A tyrosine stands out on this surface of the DUF4468 domain-containing protein from Flavobacterium, reaching from a target strand to hydrogen-bond with the backbone of the binder's first helix. Nearby, the target's leucine-rich N-terminal segment pairs with the first strand of the binder, a 70-residue miniprotein. Every structure here is computed rather than measured, as is every judgement of whether a mutation strengthens, weakens or preserves binding.

The target sequence is: MKKLLLFLVLYSCNAVTAQIKMELSPSGFNSVEGMMPNAPLVNLIETAKGWAYNYNKKSVDVYDITANSLKIDGVKENGFYYLNRGQKYVFKIKYTLAVLFGEKTYKVTFTINEILGKDDKPQQSTLADYFTSEGKIKEDYTEMRPSLEYTASQIVGNFMEKIARSN

The starting binder, our initial running best, is: GRLWFVIAEYDGEVTDPFPFASKEQALAFMAFLEAVFEQIVETGDPELDQAFRRFIFEGDEDAVSKFNLN

Co-folded model of the target and the binder:
């Protein structure tokens, strides 16, 4: 007989190891900022390109490249999910990271372009469809917001960690 | 700062901790794992079991496509 046991553990530490926190609203995610590393812009652009191809081993596109900006389109298989009436619904997302390097900080904007269901069937729904008019997550989609926030924070956090290590 | 960790034990094997920035994220992940496990038990599908093992023990995100039967 197969068995699954789950444990939830809270760890509080003064040393910072927390993931970047992304917050979802009906209109999507606000931009986040990181401190510019001590590296030439040309190296930062190349680091971002390298990240894109390494992180997105399947489908990736890097475009609109300038001296201080670029866009990265990627795909995440487990973009978000929710449980409803004992059924599990899992969605793949197509996303864009828009990156703009400034003098003291750089800005990353994470945008969801497409939501795909089973067998990559495009969904007609938008992010706003999961929220009430008051901006709260609808009761039937409880897990959607935290799972999508987790996905966004993993992608953006991994990107920003890589940028921080650029020379 | 605070981190929430989920640790899973599946058939006697223990995963590395899964870190989350919020309790809500951790709880959503736990609910997801439980739902996939219920699907494995209900179907008896060995391919689903292998996909689940790749997901939780090896971090194989591509295995997720096997969980979406709806």

## Round 1

We begin with p.Gly1Gln/p.Trp4Tyr/p.Val64Phe. In the binder's first strand, Gly1 pairs with the backbone of target Cys13 and Trp4 rests on target Leu8 and Leu10; in its third helix, Val64 meets target Asn78. The mutant is predicted to fall far short of the running best. It has no reliable pose, so we cannot tell which change matters.

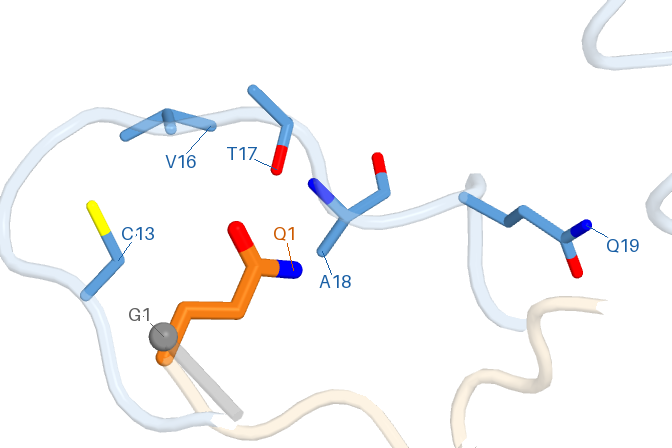
The p.Gly1Gln site near target Cys13, Val16 and Thr17, overlaid on the earlier pose, with the old side chain gray, the new one orange and target residues blue. Only one of the repeated predictions is pictured each time, with dashes for its possible hydrogen bonds; the text counts only contacts that most of the models share.

## Round 2

Next comes p.Phe5Met/p.Ala21His/p.Glu61Asp. Binder Phe5 pairs with target Val9 and lies against target Tyr11. Loop residue Ala21 grazes target Gln19, and third-helix Glu61 only brushes target Lys76, Glu77 and Asn78.

The variant's predicted hold is firmer, and it becomes the running best. Met5 keeps the old contacts, His21 packs and hydrogen-bonds with target Gln19, and Asp61 forms a salt bridge with target Lys76. These polar gains plausibly outweigh the hydrogen bonds lost at binder Asp11 and Ala28, though no mutation is tested alone.

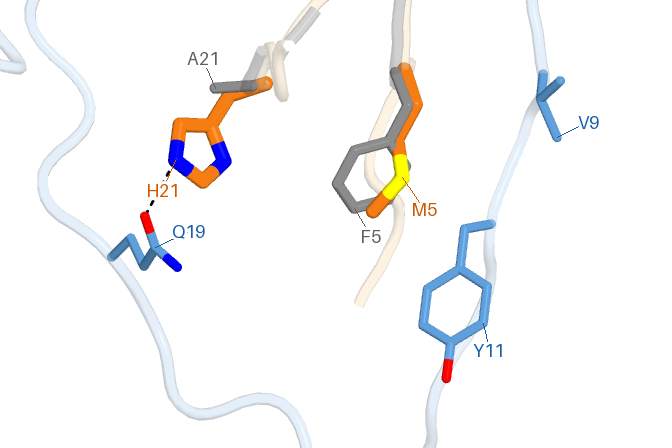
The p.Phe5Met/p.Ala21His sites with target Val9, Tyr11 and Gln19.

## Round 3

In p.Pro19Ile/p.Phe32Ala/p.Val64Ala, the binder's second-strand Pro19 hardly reaches target Tyr150. First-helix Phe32 sits on target Tyr81 and Val90, and Val64 on target Glu77, Asn78 and Val90. The computed verdict is a badly impaired binder, with no dependable pose. Both alanines remove nonpolar surface near target Val90, which may leave that patch underfilled.

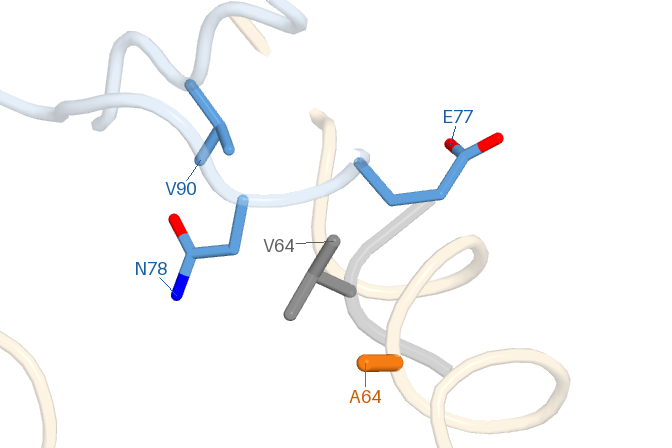
The p.Val64Ala site, overlaid on the earlier pose, with target Glu77, Asn78 and Val90.

## Round 4

Now take p.Leu3Tyr/p.Glu9Pro/p.Phe52Tyr. Binder Leu3 and Glu9 pair with the backbones of target Tyr11 and Leu5, while second-helix Phe52 contacts target Leu4. Predicted affinity is greatly reduced.

Tyr3 leans on target Leu10, Pro9 and Tyr52 scarcely reach target Leu4, and backbone pairing disappears at binder positions 1, 3 and 9. Proline lacks an amide hydrogen and suits a paired strand poorly, so it may contribute to the unzipping.

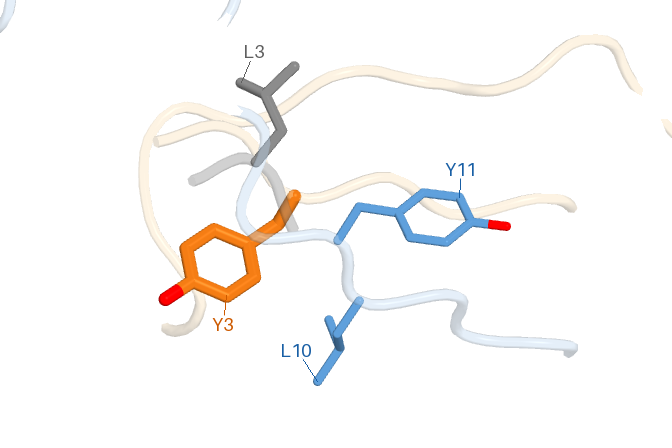
The p.Leu3Tyr site with target Leu10 and Tyr11.

## Round 5

The mutations p.Trp4Tyr/p.Ile7Phe/p.Phe32Tyr alter binder Trp4, on target Leu8 and Leu10; Ile7, paired with target Phe7; and Phe32, on target Tyr81 and Val90. This binder is expected to underperform the running best by a wide margin, and its placement is uncertain. Both tyrosines bring hydroxyls to largely nonpolar contacts, a possible cost.

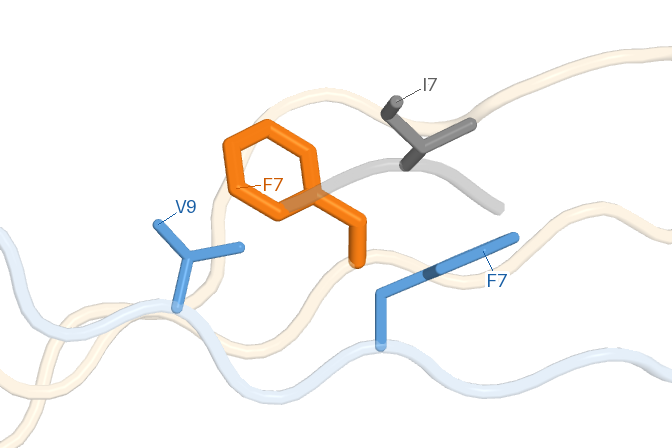
The p.Ile7Phe site with target Phe7 and Val9.

## Round 6

With p.Glu9Ala/p.Glu34Tyr/p.Phe67Glu, we change binder Glu9, paired with target Leu5; first-helix Glu34, against target Leu6; and third-helix Phe67, against target Lys88. The modelled grip is much looser.

Ala9 keeps its backbone bond and Tyr34 reaches target Leu4 and Leu6, but Glu67 finds no stable partner, despite the lysine its predecessor touched. The pose shifts, breaking the bonds from binder Gly1 to target Cys13 and from His21 to target Gln19. New packing near target Tyr150 apparently cannot compensate.

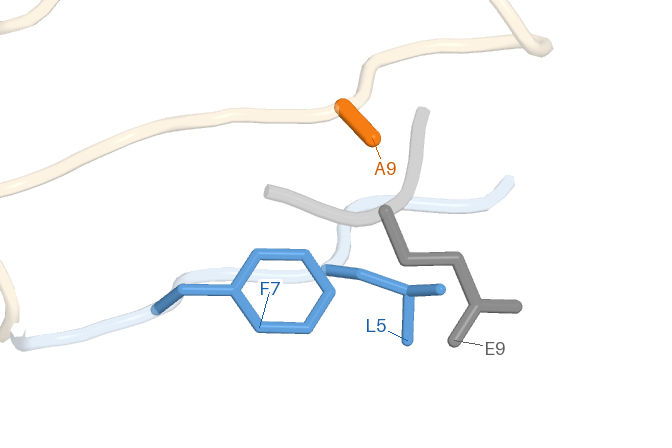
The p.Glu9Ala site with target Leu5 and Phe7.

## Round 7

Consider p.Leu3Trp/p.Met5His/p.Asp61Gln. Binder Leu3 and Met5 pair with target Tyr11 and Val9, and Asp61 bridges to target Lys76. The prediction is of a severely impaired binder that settles into no clear pose. Neutral glutamine cannot form a salt bridge, though the strand mutations could matter as much.

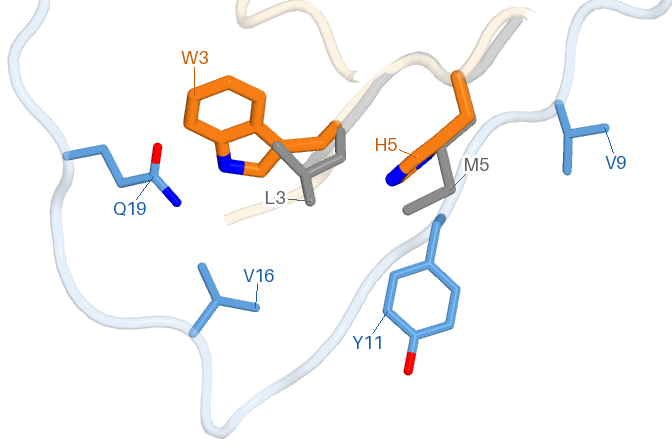
The p.Leu3Trp/p.Met5His sites, overlaid on the earlier pose, with target Val9, Tyr11, Val16 and Gln19.

## Round 8

All of p.Glu24Arg/p.Leu33Tyr/p.Phe37Val falls in the binder's first helix. Glu24 touches target Pro146, Leu33 touches target Leu6, and Phe37 spans target Lys2, Lys3 and Leu4. Computed affinity drops sharply.

Arg24 still meets target Pro146 but puts positive charge beside target Arg145. Tyr33 gives up target Leu6, and Val37 retains only target Leu4. Repulsion and thinner packing probably both contribute.

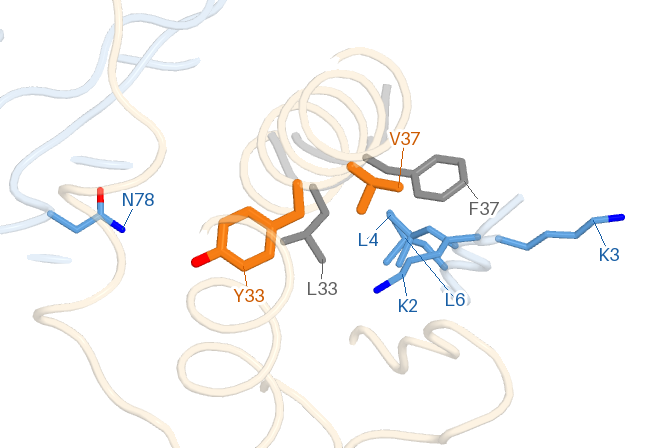
The p.Leu33Tyr/p.Phe37Val sites with target Lys2, Lys3, Leu4, Leu6 and Asn78.

## Round 9

The set p.Leu3Tyr/p.Glu9Thr/p.Asp61Gly revisits binder Leu3 and Glu9, paired with target Tyr11 and Leu5, and Asp61, the partner of target Lys76. The mutant is predicted to trail the running best badly, and no trustworthy pose emerges. Glycine removes the charge and may loosen the helix; a large aromatic at binder position 3 is also a recurring suspect.

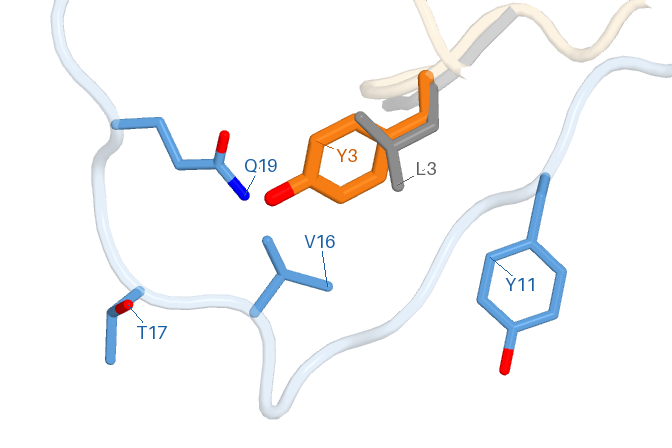
The p.Leu3Tyr site, overlaid on the earlier pose, with target Tyr11, Val16, Thr17 and Gln19.

## Round 10

Here we have p.Gly1Ser/p.Ile7Glu/p.His21Ala. Binder Gly1 and Ile7 pair with target Cys13 and Phe7, and His21 hydrogen-bonds to target Gln19. The expected hold is far looser, with the pose unresolved. The starting design tolerated Ala21, so suspicion falls more on the strand, where Glu7 puts a charge beside a hydrophobic target segment.

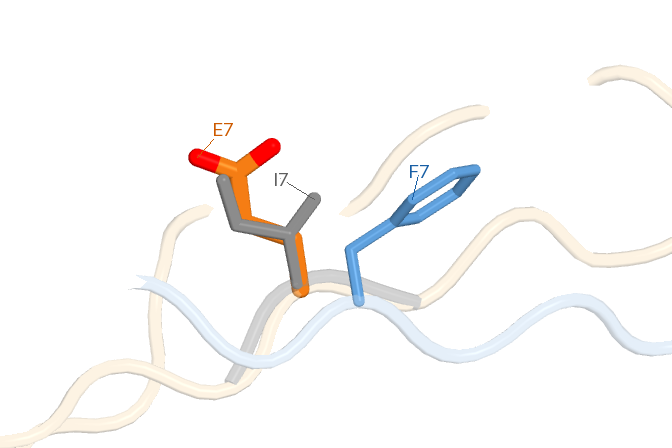
The p.Ile7Glu site, overlaid on the earlier pose, with target Phe7.

## Round 11

In p.Trp4Phe/p.Glu34Pro/p.Phe67Ser, the outgoing binder residues are Trp4, on target Leu8 and Leu10; Glu34, on target Leu6; and Phe67, on target Lys88. The calculation returns a heavily impaired binder.

The smaller Phe4 covers only target Leu10. Pro34 still touches target Leu6 but may strain its helix. Ser67 makes no lasting contact, and binder Val64 leaves target Asn78 and Val90, suggesting that the third helix needs the ring for support.

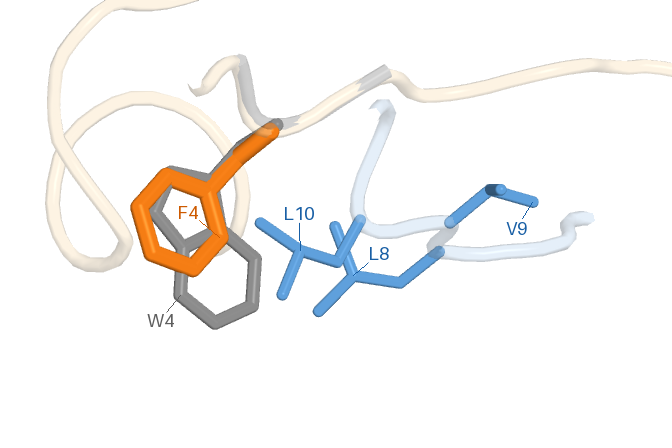
The p.Trp4Phe site with target Leu8, Val9 and Leu10, the old binder overlaid on the new pose.

## Round 12

Next is p.Leu33Phe/p.Arg53Phe/p.Phe67Thr. Binder Leu33 contacts target Leu6, second-helix Arg53 lies near the like-charged target Lys2, and Phe67 contacts target Lys88. Predicted affinity is much reduced, and the binder cannot be placed with confidence. Any relief from charge repulsion is presumably outweighed by the three changes in shape and polarity.

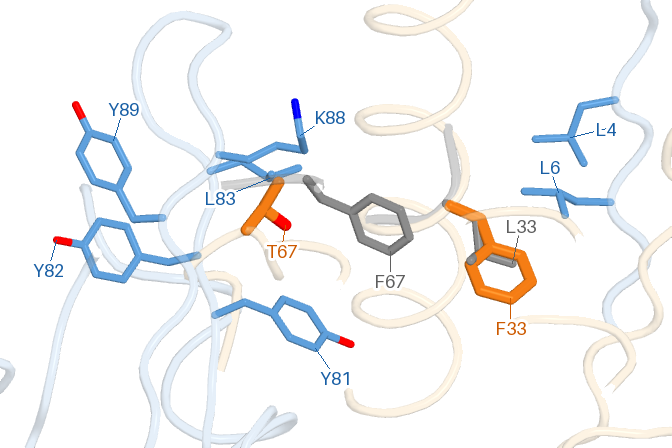
The p.Leu33Phe/p.Phe67Thr sites, overlaid on the earlier pose, with target Leu4, Leu6, Tyr81, Leu83 and Lys88.

## Round 13

The binder's C-terminal end receives p.Val64Phe/p.Asn68Ser/p.Asn70Gln. Val64 nestles against target Glu77, Asn78 and Val90. Asn68 bonds to the backbone of target Val90 and touches target Lys118, while Asn70 bonds to target Gln87 and touches target Tyr89. The variant is computed to bind far less well than the running best.

Ser68 now hydrogen-bonds to target Lys118, and Gln70 takes over the bond to target Val90, but Phe64 has no persistent contact. The ring is perhaps too large for the space valine fills.

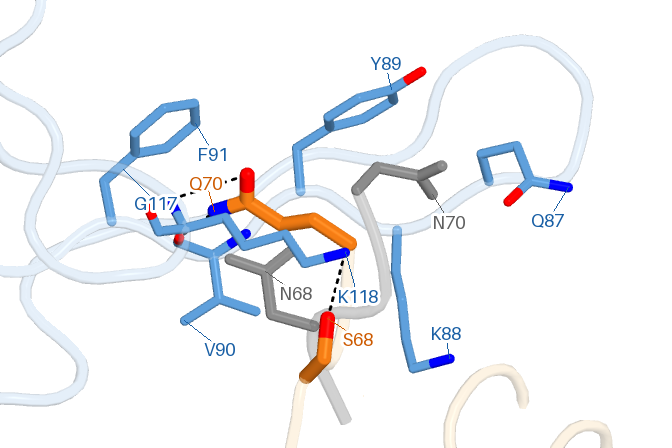
The p.Asn68Ser/p.Asn70Gln sites with target Gln87, Tyr89, Val90 and Lys118.

## Round 14

With p.Ile7Thr/p.Ala28Gly/p.Ile40Thr, we alter binder Ile7, paired with target Phe7, and two first-helix residues: Ala28, against target Glu143 and Pro146, and Ile40, which just skims target Lys2. The predicted hold is much looser, without a convincing pose. Each mutation removes nonpolar surface, and glycine may also destabilize the helix.

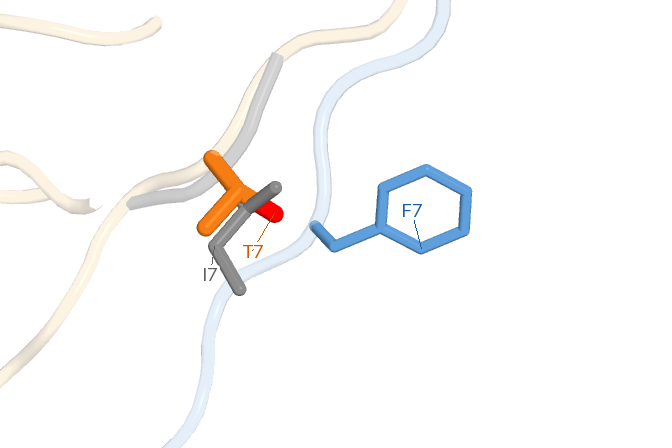
The p.Ile7Thr site, overlaid on the earlier pose, with target Phe7.

## Round 15

Now consider p.Glu9Gln/p.Phe32Leu/p.Glu34Ser. Binder Glu9 pairs with target Leu5, Phe32 sits on target Tyr81 and Val90, and Glu34 lies against target Leu6. The computed verdict is an improved binder, which takes over as the running best.

Leu32 keeps target Tyr81 but not Val90, and Ser34 only brushes target Leu6 and Leu8. The pose shifts, with the strand pairing sliding by two residues: binder Gln9 now pairs with target Phe7, Leu3 with target Cys13, and Gly1 with target Ala15. Binder Arg2 gains a hydrogen bond to target Ser12. The new register, or removing acids near a hydrophobic segment, may explain the gain, but no single mutation can claim it.

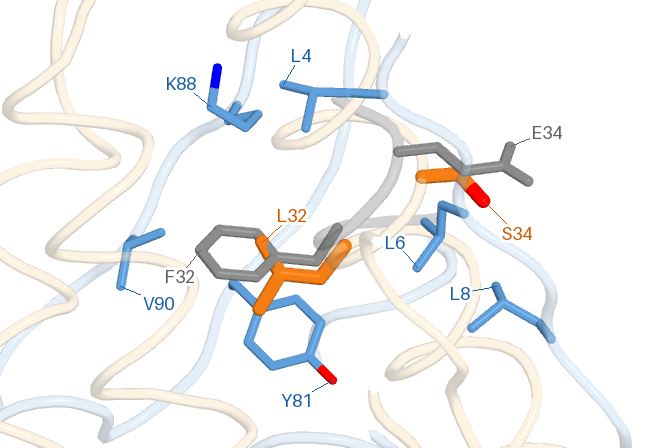
The p.Phe32Leu/p.Glu34Ser sites with target Leu6, Leu8, Tyr81 and Val90.

## Round 16

On this background comes p.Pro19Trp/p.Leu32Met/p.Phe37Ile. Binder Pro19 grazes target Tyr150, Leu32 contacts target Tyr81, and Phe37 covers target Leu4, Leu5 and Leu6. Modelled affinity falls steeply, and the pose is uncertain. Isoleucine may cover those leucines less well than a ring, as valine covered less in round 8.

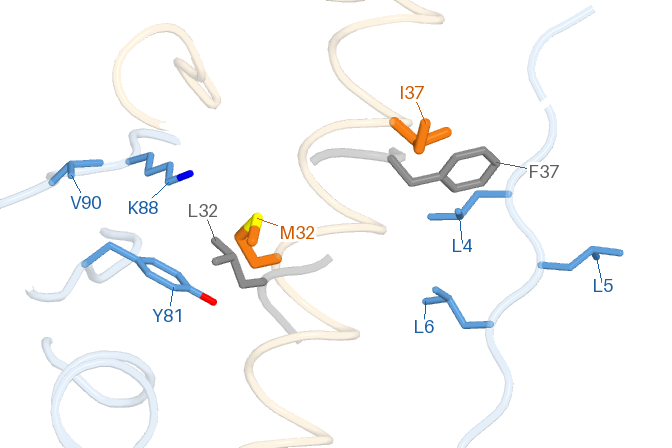
The p.Leu32Met/p.Phe37Ile sites with target Leu4, Leu5, Leu6 and Tyr81.

## Round 17

In p.Gly1Met/p.Ala8Leu/p.Leu32Ile, binder Gly1 pairs with target Ala15, first-strand Ala8 lightly touches target Leu6, Phe7 and Leu8, and Leu32 meets target Tyr81. The mutant is predicted to lag far behind the running best. With no reliable pose, the contacts offer no explanation.

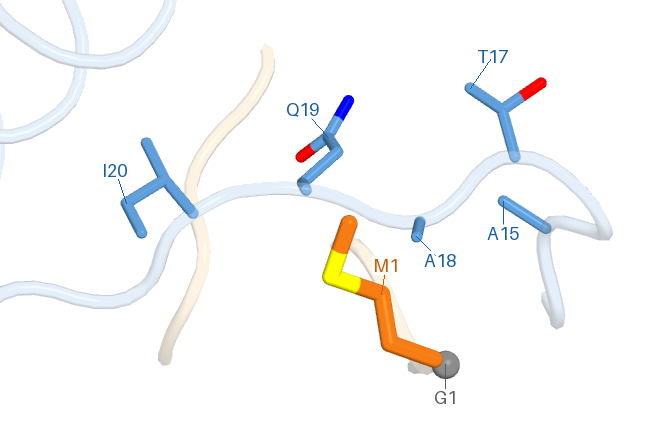
The p.Gly1Met site, overlaid on the earlier pose, with target Ala15, Thr17 and Gln19.

## What the target wants

The best design overall comes from round 15, carrying p.Phe5Met/p.Glu9Gln/p.Ala21His/p.Phe32Leu/p.Glu34Ser/p.Glu61Asp. It is predicted to outbind the start, with a confidently modelled interface.

Its sequence is: GRLWMVIAQYDGEVTDPFPFHSKEQALAFMALLSAVFEQIVETGDPELDQAFRRFIFEGDDDAVSKFNLN

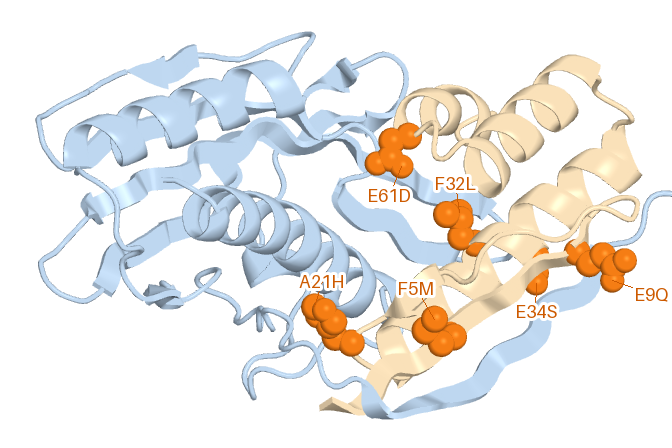
The whole final complex, target pale blue and binder pale orange, with side chains that differ from the start as orange spheres.

The predictions favor a binder strand that pairs along target Leu5 to Ala15 through its odd-numbered positions, 1 to 11. The target's leucines want hydrophobic cover, supplied by binder Trp4, Tyr10, Met30, Leu33, Phe37 and Phe52. Against target Tyr81, the first helix offers backbone hydrogen bonds at Ala28 and Phe29 and a nonpolar side chain at Leu32, while compact Val64 fits beside target Asn78 and Val90. Around the edges, the favored polar partners are binder His21 for target Gln19, Asp61 for target Lys76, Gln39 for target Lys88 and Asn68 for the backbone of target Val90.

Since mutations always came in threes, the cautions are inferences. The predictions disfavor proline in the paired strand or mid-helix, large aromatics at binder positions 3, 33 and 64, polar residues at 7 and 67, smaller side chains at 4 and 37, replacing Gly1, and positive charge near target Arg145.